# Designing a minibinder for an archaeal MAGE domain protein

The target is a MAGE domain-containing protein from a Thermoprotei archaeon, possibly represented here by one domain.

Target sequence: MPRGARKDPRLRRALRLLLLRGRSRPGVKGSELRKILGSDYNKVLMELNGKLSKLGLRVKAVLKRGEEVELEDKEKLEDAWIGIVLSEELVEEDLRSVGWRIDDLAVLASTIVLALSLGGKVSRKNIVELLRTKIPEWRIDVALDRFIKAGYLFEGEKDLIELGWRTYMEVDVEKLIKMLSYRPSKNQSA

Starting binder, 66 residues: MGVFSFLAKVLKAFREIDDRDELRKVVRENVDDYSGGDDSEDVKRAIDAFDDVIDIYYEAKKRRKQ

Here is the predicted structure of the unmutated complex.
């Protein structure tokens, strides 16, 4: 079938998939987009990215361990989680709609800082032991579970918690790692 | 202030601010901005938790320079 950039229905389909899933679920896997959009899906994403840039948005692709993938890299892109993010910190008032409690956010931010300070991982037990003197233990556990489900954190074997794909999507973790002068091995490897 | 903006600003503060007392102040300011400046129990818990995390982060950063 012939395909023209001006009338390509795949551009609208890609936008809808990324908006619907990126707001309520983890991002969309590149392999899933390939199945839906075809073998040149990365070109569709590049075109979408160009149009989004005028609105302060961009397409971002990250591997499970947080490495950002270029849209031109079809091999890595297939394993990446793909979403639409803000290009920069521009629109703070548009982001006020989420109703997370501030003490839950303190658990999340603290977990991220501690994981990065400790080489990329921190155990759930250590997070709870540190924070339970200030935040009730049951709230810490519930918050961690909710952020893991939302993709902000990832819990692997032995209750070790790492940054999840959504944190890499929404936060400039690469610059934070450089400031710590110690690189977490898991966050740097795909 | 939304979750994304709060998280980004707090993590940026941890990245950019070397002075422990200034880091506490900026983190507290962002907590207050998110919560509207009220004095609720969840705000107090958040501030106290961040204070402990800042101490641990600062000690880890100090050890990296040694």
């Amino acid at each position: 079938m012939p395909r023209g950039a001006r009338k390509d229905p795949r551009l609208r389909r890609a936008l809808r998939l990324l908006l619907l899933r990126g707001r309520s679920r983890p991002g969309v896997k590149g392999s899933e987009l390939r199945k839906i959009l075809g073998s040149d899906y990365n070109k569709v994403l590049m075109e979408l990215n160009g149009k989004l840039s005028k609105l302060g948005l961009r397409v971002k692709a990250v591997l499970k361990r947080g490495e950002e993938v270029e849209l031109e890299d079809k091999e890595k892109l297939e394993d990446a989680w793909i979403g639409i993010v803000l290009s920069e910190e521009l629109v703070e008032e548009d982001l006020r709609s989420v109703g997370w409690r501030i003490d839950d956010l303190a658990v999340l931010a603290s977990t991220i800082v501690l994981a990065l300070s400790l080489g990329g991982k921190v155990s759930r037990k250590n997070i709870v032991e540190l924070l339970r003197t200030k935040i009730p233990e049951w709230r810490i556990d519930v918050a961690l579970d909710r952020f893991i489900k939302a993709g902000y954190l990832f819990e692997g074997e032995k209750d070790l918690i790492e940054l999840g794909w959504r944190t890499y999507m929404e936060v400039d973790v690469e610059k934070l790692i450089k400031m710590l002068s110690y690189r977490p091995s898991k966050n740097q490897s795909a | 202030m939304g979750v994304f903006s709060f998280l980004a600003k707090v993590l940026k503060a941890f990245r950019e601010i070397d002075d422990r007392d200034e880091l506490r102040k900026v983190v507290r300011e962002n907590v207050d901005d998110y919560s509207g400046g009220d004095d609720s129990e969840d705000v107090k818990r958040a501030i106290d938790a961040f204070d402990d995390v800042i101490d641990i982060y600062y000690e880890a950063k100090k050890r990296r320079k040694q």

The site is a largely hydrophobic helical surface including the target's Ile102, Leu105, Ala109, Val113 and Leu176, bordered by charged residues such as Asp103, Lys134 and Glu170. All structures and binding outcomes here come from computation, not experiment. Each trial mutates the incumbent, the best design so far, which begins as the starting binder.

## 1. S5Y+A8Y+R15V

What do two tyrosines and a valine do in helix 1?

Result: Predicted affinity holds about level, and the incumbent stays. Neither tyrosine finds a steady contact. Binder Arg15 lay near the like-charged target Lys175; Val15 instead touches the target's Met179 and Leu180, and its backbone hydrogen-bonds to Arg183, with no net benefit.

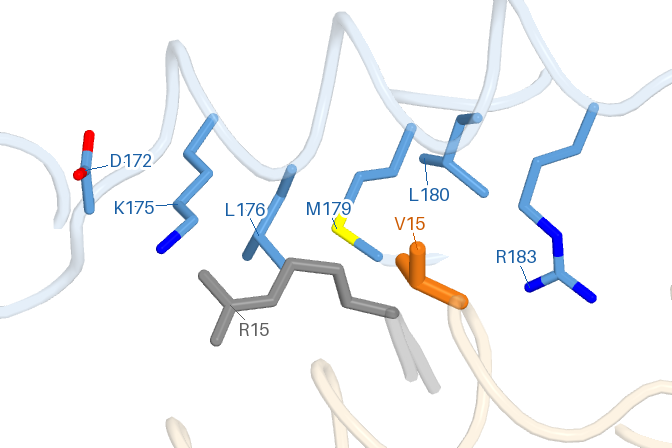
R15V near target Lys175, Met179 and Leu180, with the old side chain gray, the new one orange and target residues blue. Throughout, dashed lines are the polar contacts of just the one model drawn; the description keeps to bonds found in a majority of the models.

## 2. L7R+R45M+V53L

What if helix 1 gains an arginine while helix 3 loses one and gains a leucine?

Result: The modelled interaction gets much weaker, with no reliable binding position. In the incumbent, Leu7 rests on the target's Leu108 and Ala109, a poor setting for a charge. Binder Arg45 forms a salt bridge with target Asp103, which methionine cannot, and Val53 meets target Ser110. Any of these changes could be responsible.

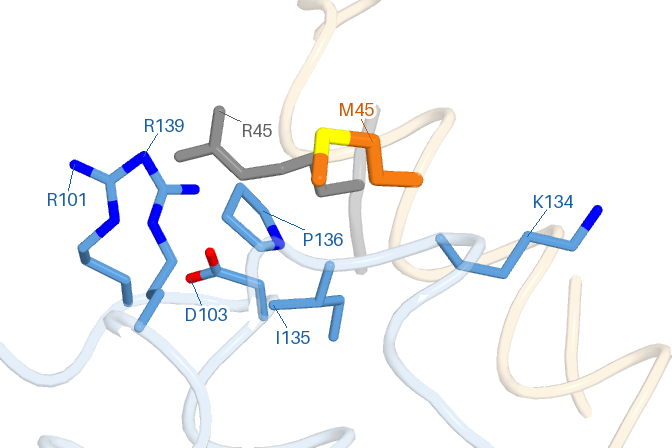
R45M near target Arg101, Asp103 and Arg139.

## 3. R45Q+A49S+F50N

How does helix 3 fare with three neutral polar side chains?

Result: This variant is expected to be a far weaker binder, and its placement is uncertain. Besides giving up the salt bridge, it makes two nonpolar contacts polar: binder Ala49 on target Ile135, and binder Phe50 on target Ala106 and Ala109. Burying polar groups there is plausibly costly.

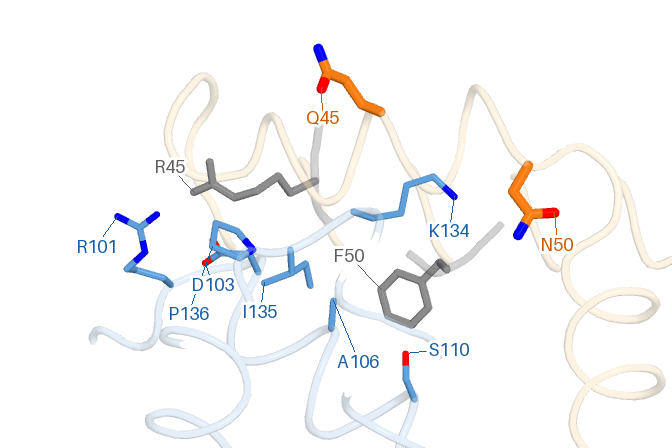
R45Q and F50N laid onto the earlier design's pose, near target Asp103, Ala106 and Ile135.

## 4. R15V+D42I+R45L

Can hydrophobic residues replace three charges?

Result: Predicted affinity falls steeply, and no convincing complex emerges. Binder Asp42 and Arg45 each sit near like charges, but Arg45 also pairs with target Asp103. R15V was tolerated in trial 1, so suspicion falls on the helix 3 mutations.

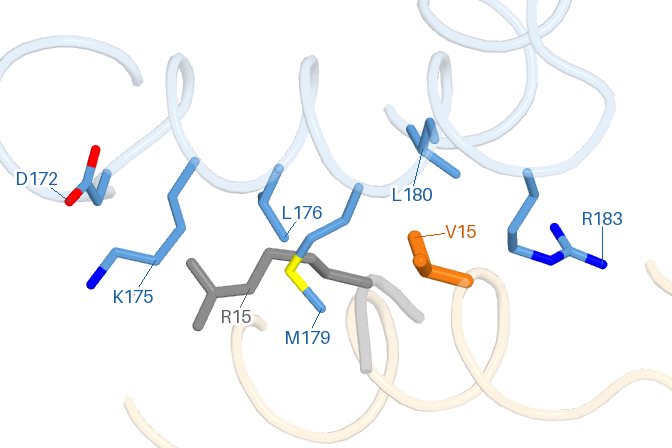
R15V near target Lys175, Leu176 and Met179.

## 5. F4E+L11Y+F50M

What follows when a glutamate, a tyrosine and a methionine replace three hydrophobic residues?

Result: The design is predicted to bind much more weakly. Binder Glu4 puts a negative charge beside target Glu170. Tyr11 keeps the leucine's contacts with target Ile112 and Leu176 and adds Val171, but brings bulk and a hydroxyl to a greasy patch. Met50 touches the same alanines as phenylalanine. Repulsion and poorer fit may both contribute.

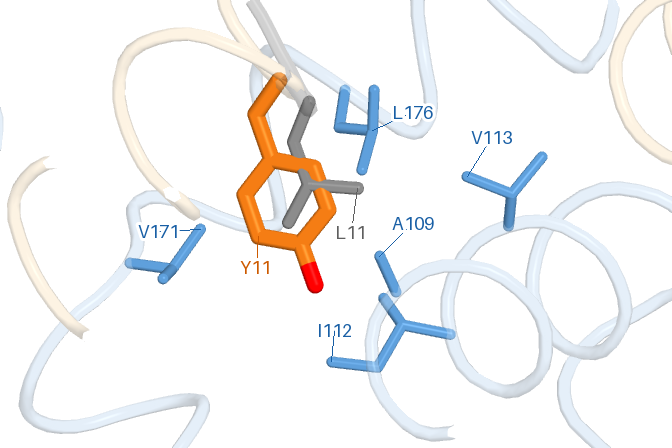
L11Y near target Ile112, Val171 and Leu176.

## 6. A8R+V43F+A46V

What about larger side chains at three small positions?

Result: The modelled interaction weakens sharply, leaving no dependable pose. Binder Ala8 has no steady target contact and Val43 only grazes target Ile102, while Ala46 lies against Ile102 and Asp103. Crowding around Ile102 is one possible explanation.

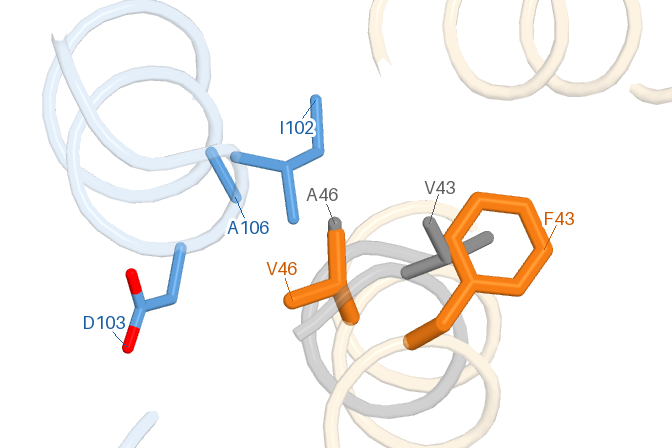
A46V and V43F near target Ile102, Asp103 and Ala106.

## 7. S5E+A49L+F50I

Can the binder's positions 49 and 50 turn to branched aliphatic residues, alongside a glutamate in helix 1?

Result: A far weaker binder is expected, with no trustworthy placement. Binder Ser5 only brushes target Glu92. Leu49 and Ile50 remain hydrophobic, so shape may matter: leucine could crowd target Ile135, and isoleucine lacks the flat ring that covers target Ala106 and Ala109.

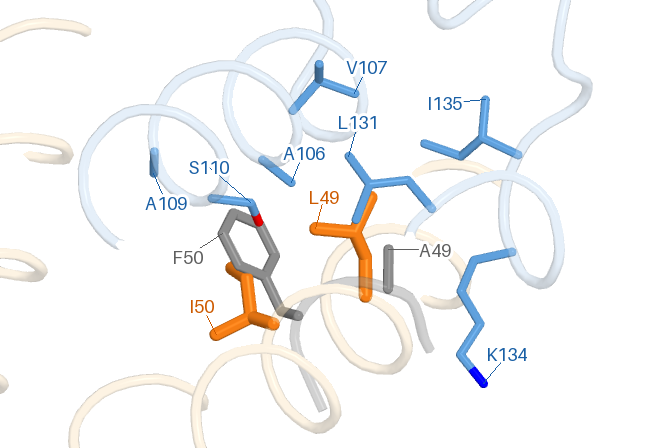
A49L and F50I near target Ala106, Ala109 and Ile135.

## 8. Y34D+A49D+F50M

How does the site receive two aspartates and a methionine?

Result: Predicted affinity drops heavily, and the binder finds no clear position. The incumbent's Tyr34, in helix 2, hydrogen-bonds to the backbone of target Trp100 and lies against Ile102 and Leu105. Short, charged aspartate seems ill suited to that role or to facing target Ile135, and the binder's Phe50 ring is gone too.

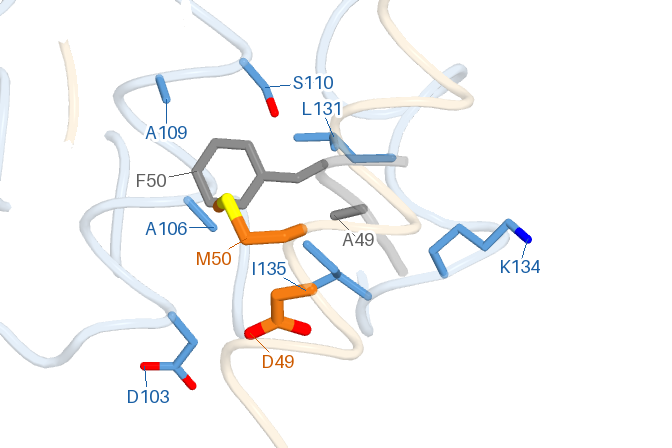
A49D and F50M near target Ala106, Ala109 and Ile135.

## 9. D42E+Y57N+R64L

What comes of lengthening an acid and changing two residues late in helix 3?

Result: The modelled interaction is about as strong, so the incumbent stays. Binder Glu42 forms a salt bridge with target Arg101. However, Asn57 gives up the tyrosine's packing on target Val113 and Leu180, and Leu64 loses a hydrogen bond to the backbone of target Ser181. Gains and losses may cancel.

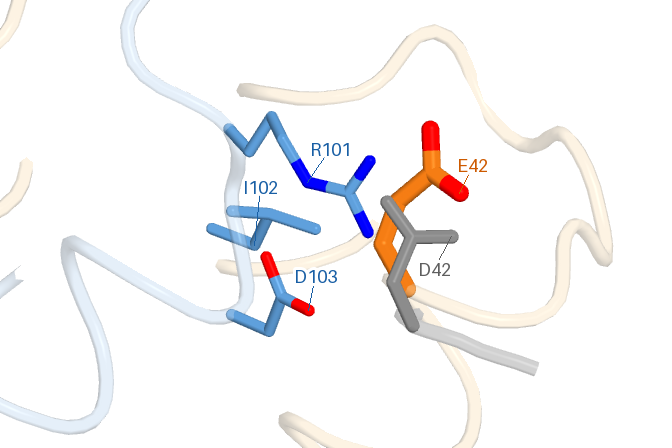
D42E near target Arg101, Ile102 and Asp103.

## 10. G2N+F4R+A60K

What happens with polar side chains near both ends of the binder?

Result: The design is predicted to bind more tightly and becomes the incumbent. Binder Asn2 reaches target Leu95, and binder Lys60 reaches target Leu118, where alanine had no steady contact. Arg4 lies against target Glu170 as phenylalanine did, now with a complementary charge. That fits trial 5, though no mutation can be credited alone.

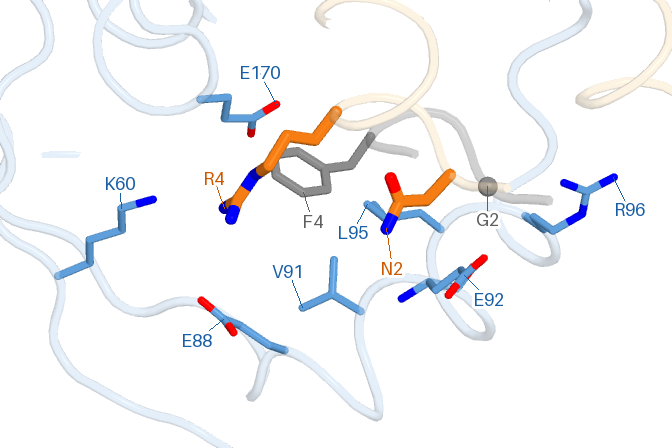
F4R and G2N near target Glu92, Leu95, Arg96 and Glu170.

## 11. L11F+R15M+A46S

How do a phenylalanine and a methionine in helix 1 combine with a serine in helix 3?

Result: Predicted affinity falls a long way. Binder Phe11 adds target Ala109, Val113 and Val171, but the binder's Leu7 and Phe14 lose Ala109 and Val113 respectively, suggesting that the ring displaces its neighbours. Met15 trades target Met179 for Lys175, and Ser46 hydrogen-bonds to the backbone of target Asp103. New contacts need not mean better fit.

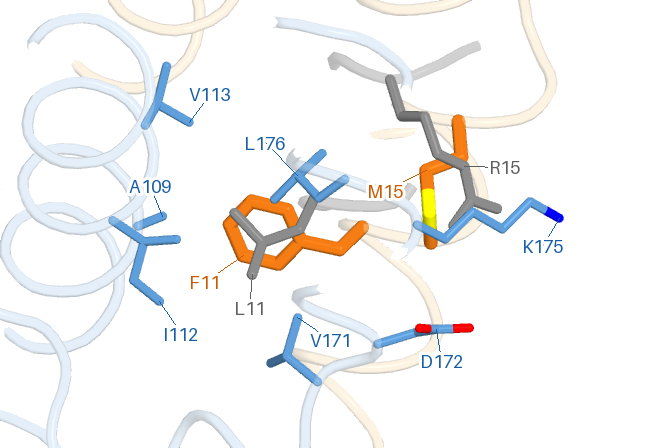
L11F and R15M near target Ile112, Val113, Lys175 and Leu176.

## 12. A8Q+R15A+D42A

What if two charged residues become alanine, and an alanine becomes glutamine?

Result: This variant is expected to be a stronger binder and takes over as incumbent, retaining trial 10's mutations. Binder Ala42 touches target Asp103 without aspartate's like charge. Ala15 keeps target Met179, which binder Glu16 now also meets, while Gln8 only skims target Glu170 and Val171. Relieved repulsion may help, although the mutations are not tested separately.

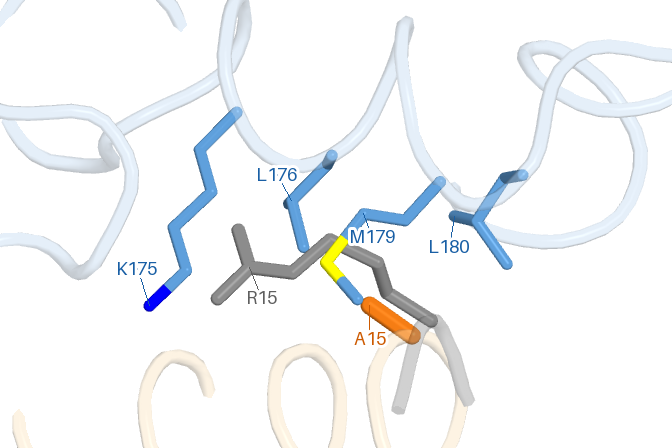
R15A near target Lys175, Leu176 and Met179.

## 13. L11M+S35G+V53T

What do a methionine, a glycine and a threonine change?

Result: Predicted affinity barely moves, and the incumbent stands. Binder Met11 reaches the same target residues as Phe11 did, perhaps accommodated through its flexibility. Thr53 hydrogen-bonds to target Ser110, while position 35 still only grazes target Ile102. The incumbent's hydrogen bond from Arg4 to the backbone of target Glu170 disappears, as does packing on target Met179.

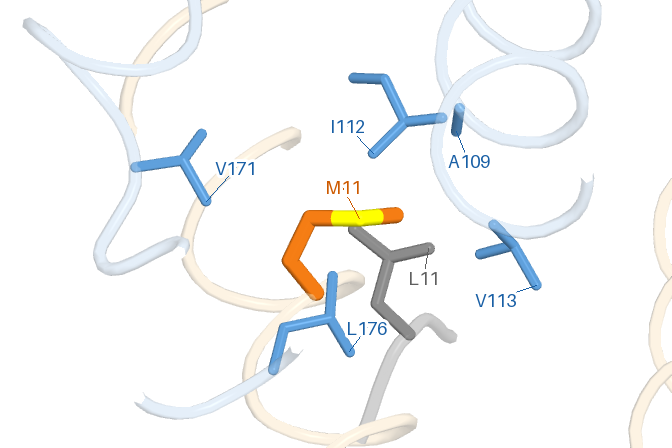
L11M near target Ala109, Ile112, Val113 and Leu176.

## 14. A42H+F50W+I56L

How does helix 3 respond to a histidine, a tryptophan and a leucine?

Result: The modelled interaction gets far weaker, and the binder shifts. Its Trp50 keeps target Ala106 and Ala109, adds Leu105 and hydrogen-bonds to the Ile102 backbone. His42 moves from target Asp103 to Arg101, and Leu56 from target Leu130 to Val113 and Leu114. The larger ring may push the binder out of register.

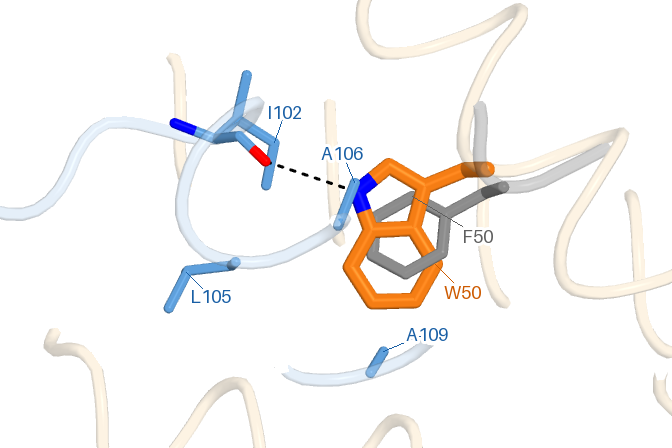
F50W near target Ile102, Leu105, Ala106 and Ala109, with the old binder laid onto the new pose.

## 15. V3P+L11M+V53T

What if a proline early in helix 1 joins Met11 and Thr53?

Result: The design is predicted to bind about as tightly, leaving the incumbent in place. Binder Pro3 keeps valine's contacts with target Trp100 and Leu105 and adds Gly99; a helix's first turn often tolerates proline. The other mutations behave as in trial 13, with the same losses at target Glu170 and Met179.

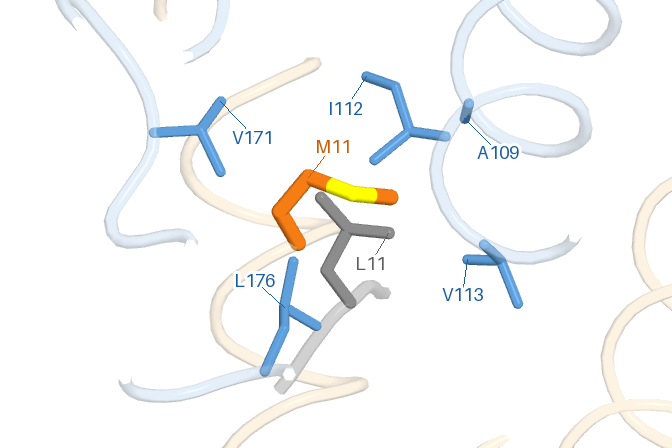
L11M near target Ile112, Val171 and Leu176.

## 16. V53T+Y57F+R64A

What is the effect of adding one hydroxyl, removing another and trimming an arginine?

Result: Expected binding strength is essentially unchanged, so nothing carries forward. Binder Thr53 again bonds to target Ser110, and Phe57 preserves packing on target Val113 and Leu180, suggesting that the tyrosine hydroxyl is dispensable. The incumbent's Arg64 only brushes target Tyr182, so alanine has little to lose.

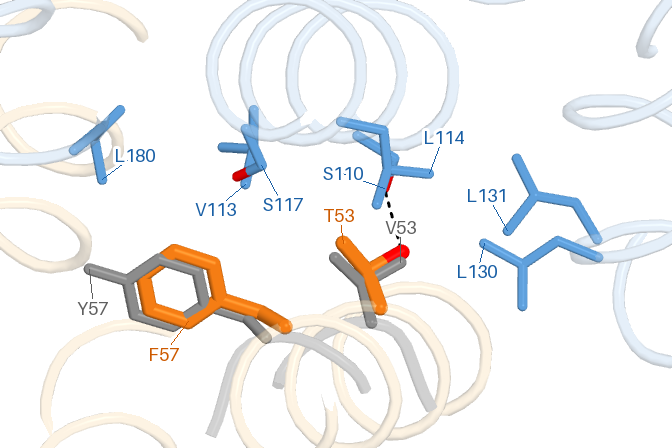
V53T and Y57F near target Ser110, Val113 and Leu180.

## 17. M1S+V3P+L11M

How do Pro3 and Met11 fare with a serine at the N-terminus?

Result: The modelled interaction stays much the same, and the incumbent remains. Binder position 1 has no steady contact either way, Pro3 rests on target Trp100 and Leu105, and Met11 again spreads across its hydrophobic patch. As in every Met11 variant, binder Arg4 loses its hydrogen bond, possibly offsetting the added packing.

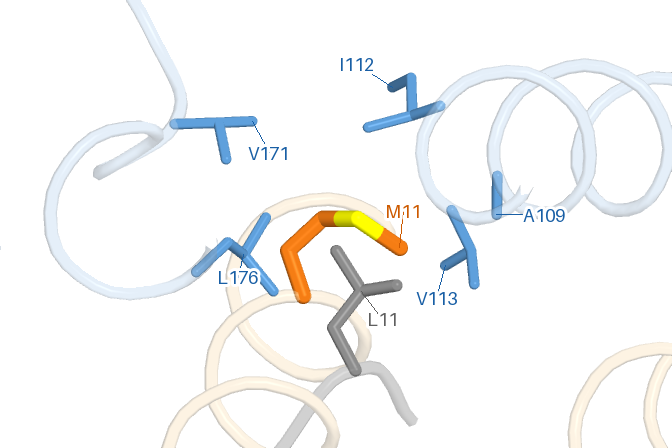
L11M near target Ala109, Val113 and Val171.

## What this target wants

The best design comes from trial 12 and carries G2N+F4R+A8Q+R15A+D42A+A60K. It is predicted to bind far more tightly than the start, with a confidently modelled interface.

Final sequence: MNVRSFLQKVLKAFAEIDDRDELRKVVRENVDDYSGGDDSEAVKRAIDAFDDVIDIYYEKKKRRKQ

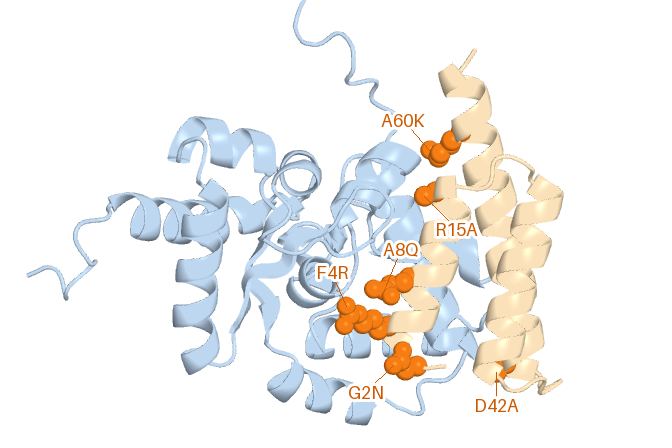
The final complex, with the target pale blue, the binder pale orange and side chains that differ from the start as orange spheres.

The predictions favor a hydrophobic face built from the binder's Val3, Phe6, Leu7, Leu11 and Phe14 in helix 1, Val31 and Tyr34 in helix 2, and Phe50, Val53, Ile56 and Tyr57 in helix 3. They favor keeping phenylalanine at 50 and small alanines at 46 and 49, though these positions are only ever changed in combination. Pro3, Met11, Thr53 and Phe57 are tolerated without a predicted gain.

Around that face, the predictions favor binder Arg4 beside target Glu170, Arg45 paired with target Asp103, Asp52 paired with target Lys134, and alanines at 15 and 42. They argue against an acid at 4, aromatic bulk at 11, charges on the hydrophobic face, and replacing the binder's Arg45 or Phe50.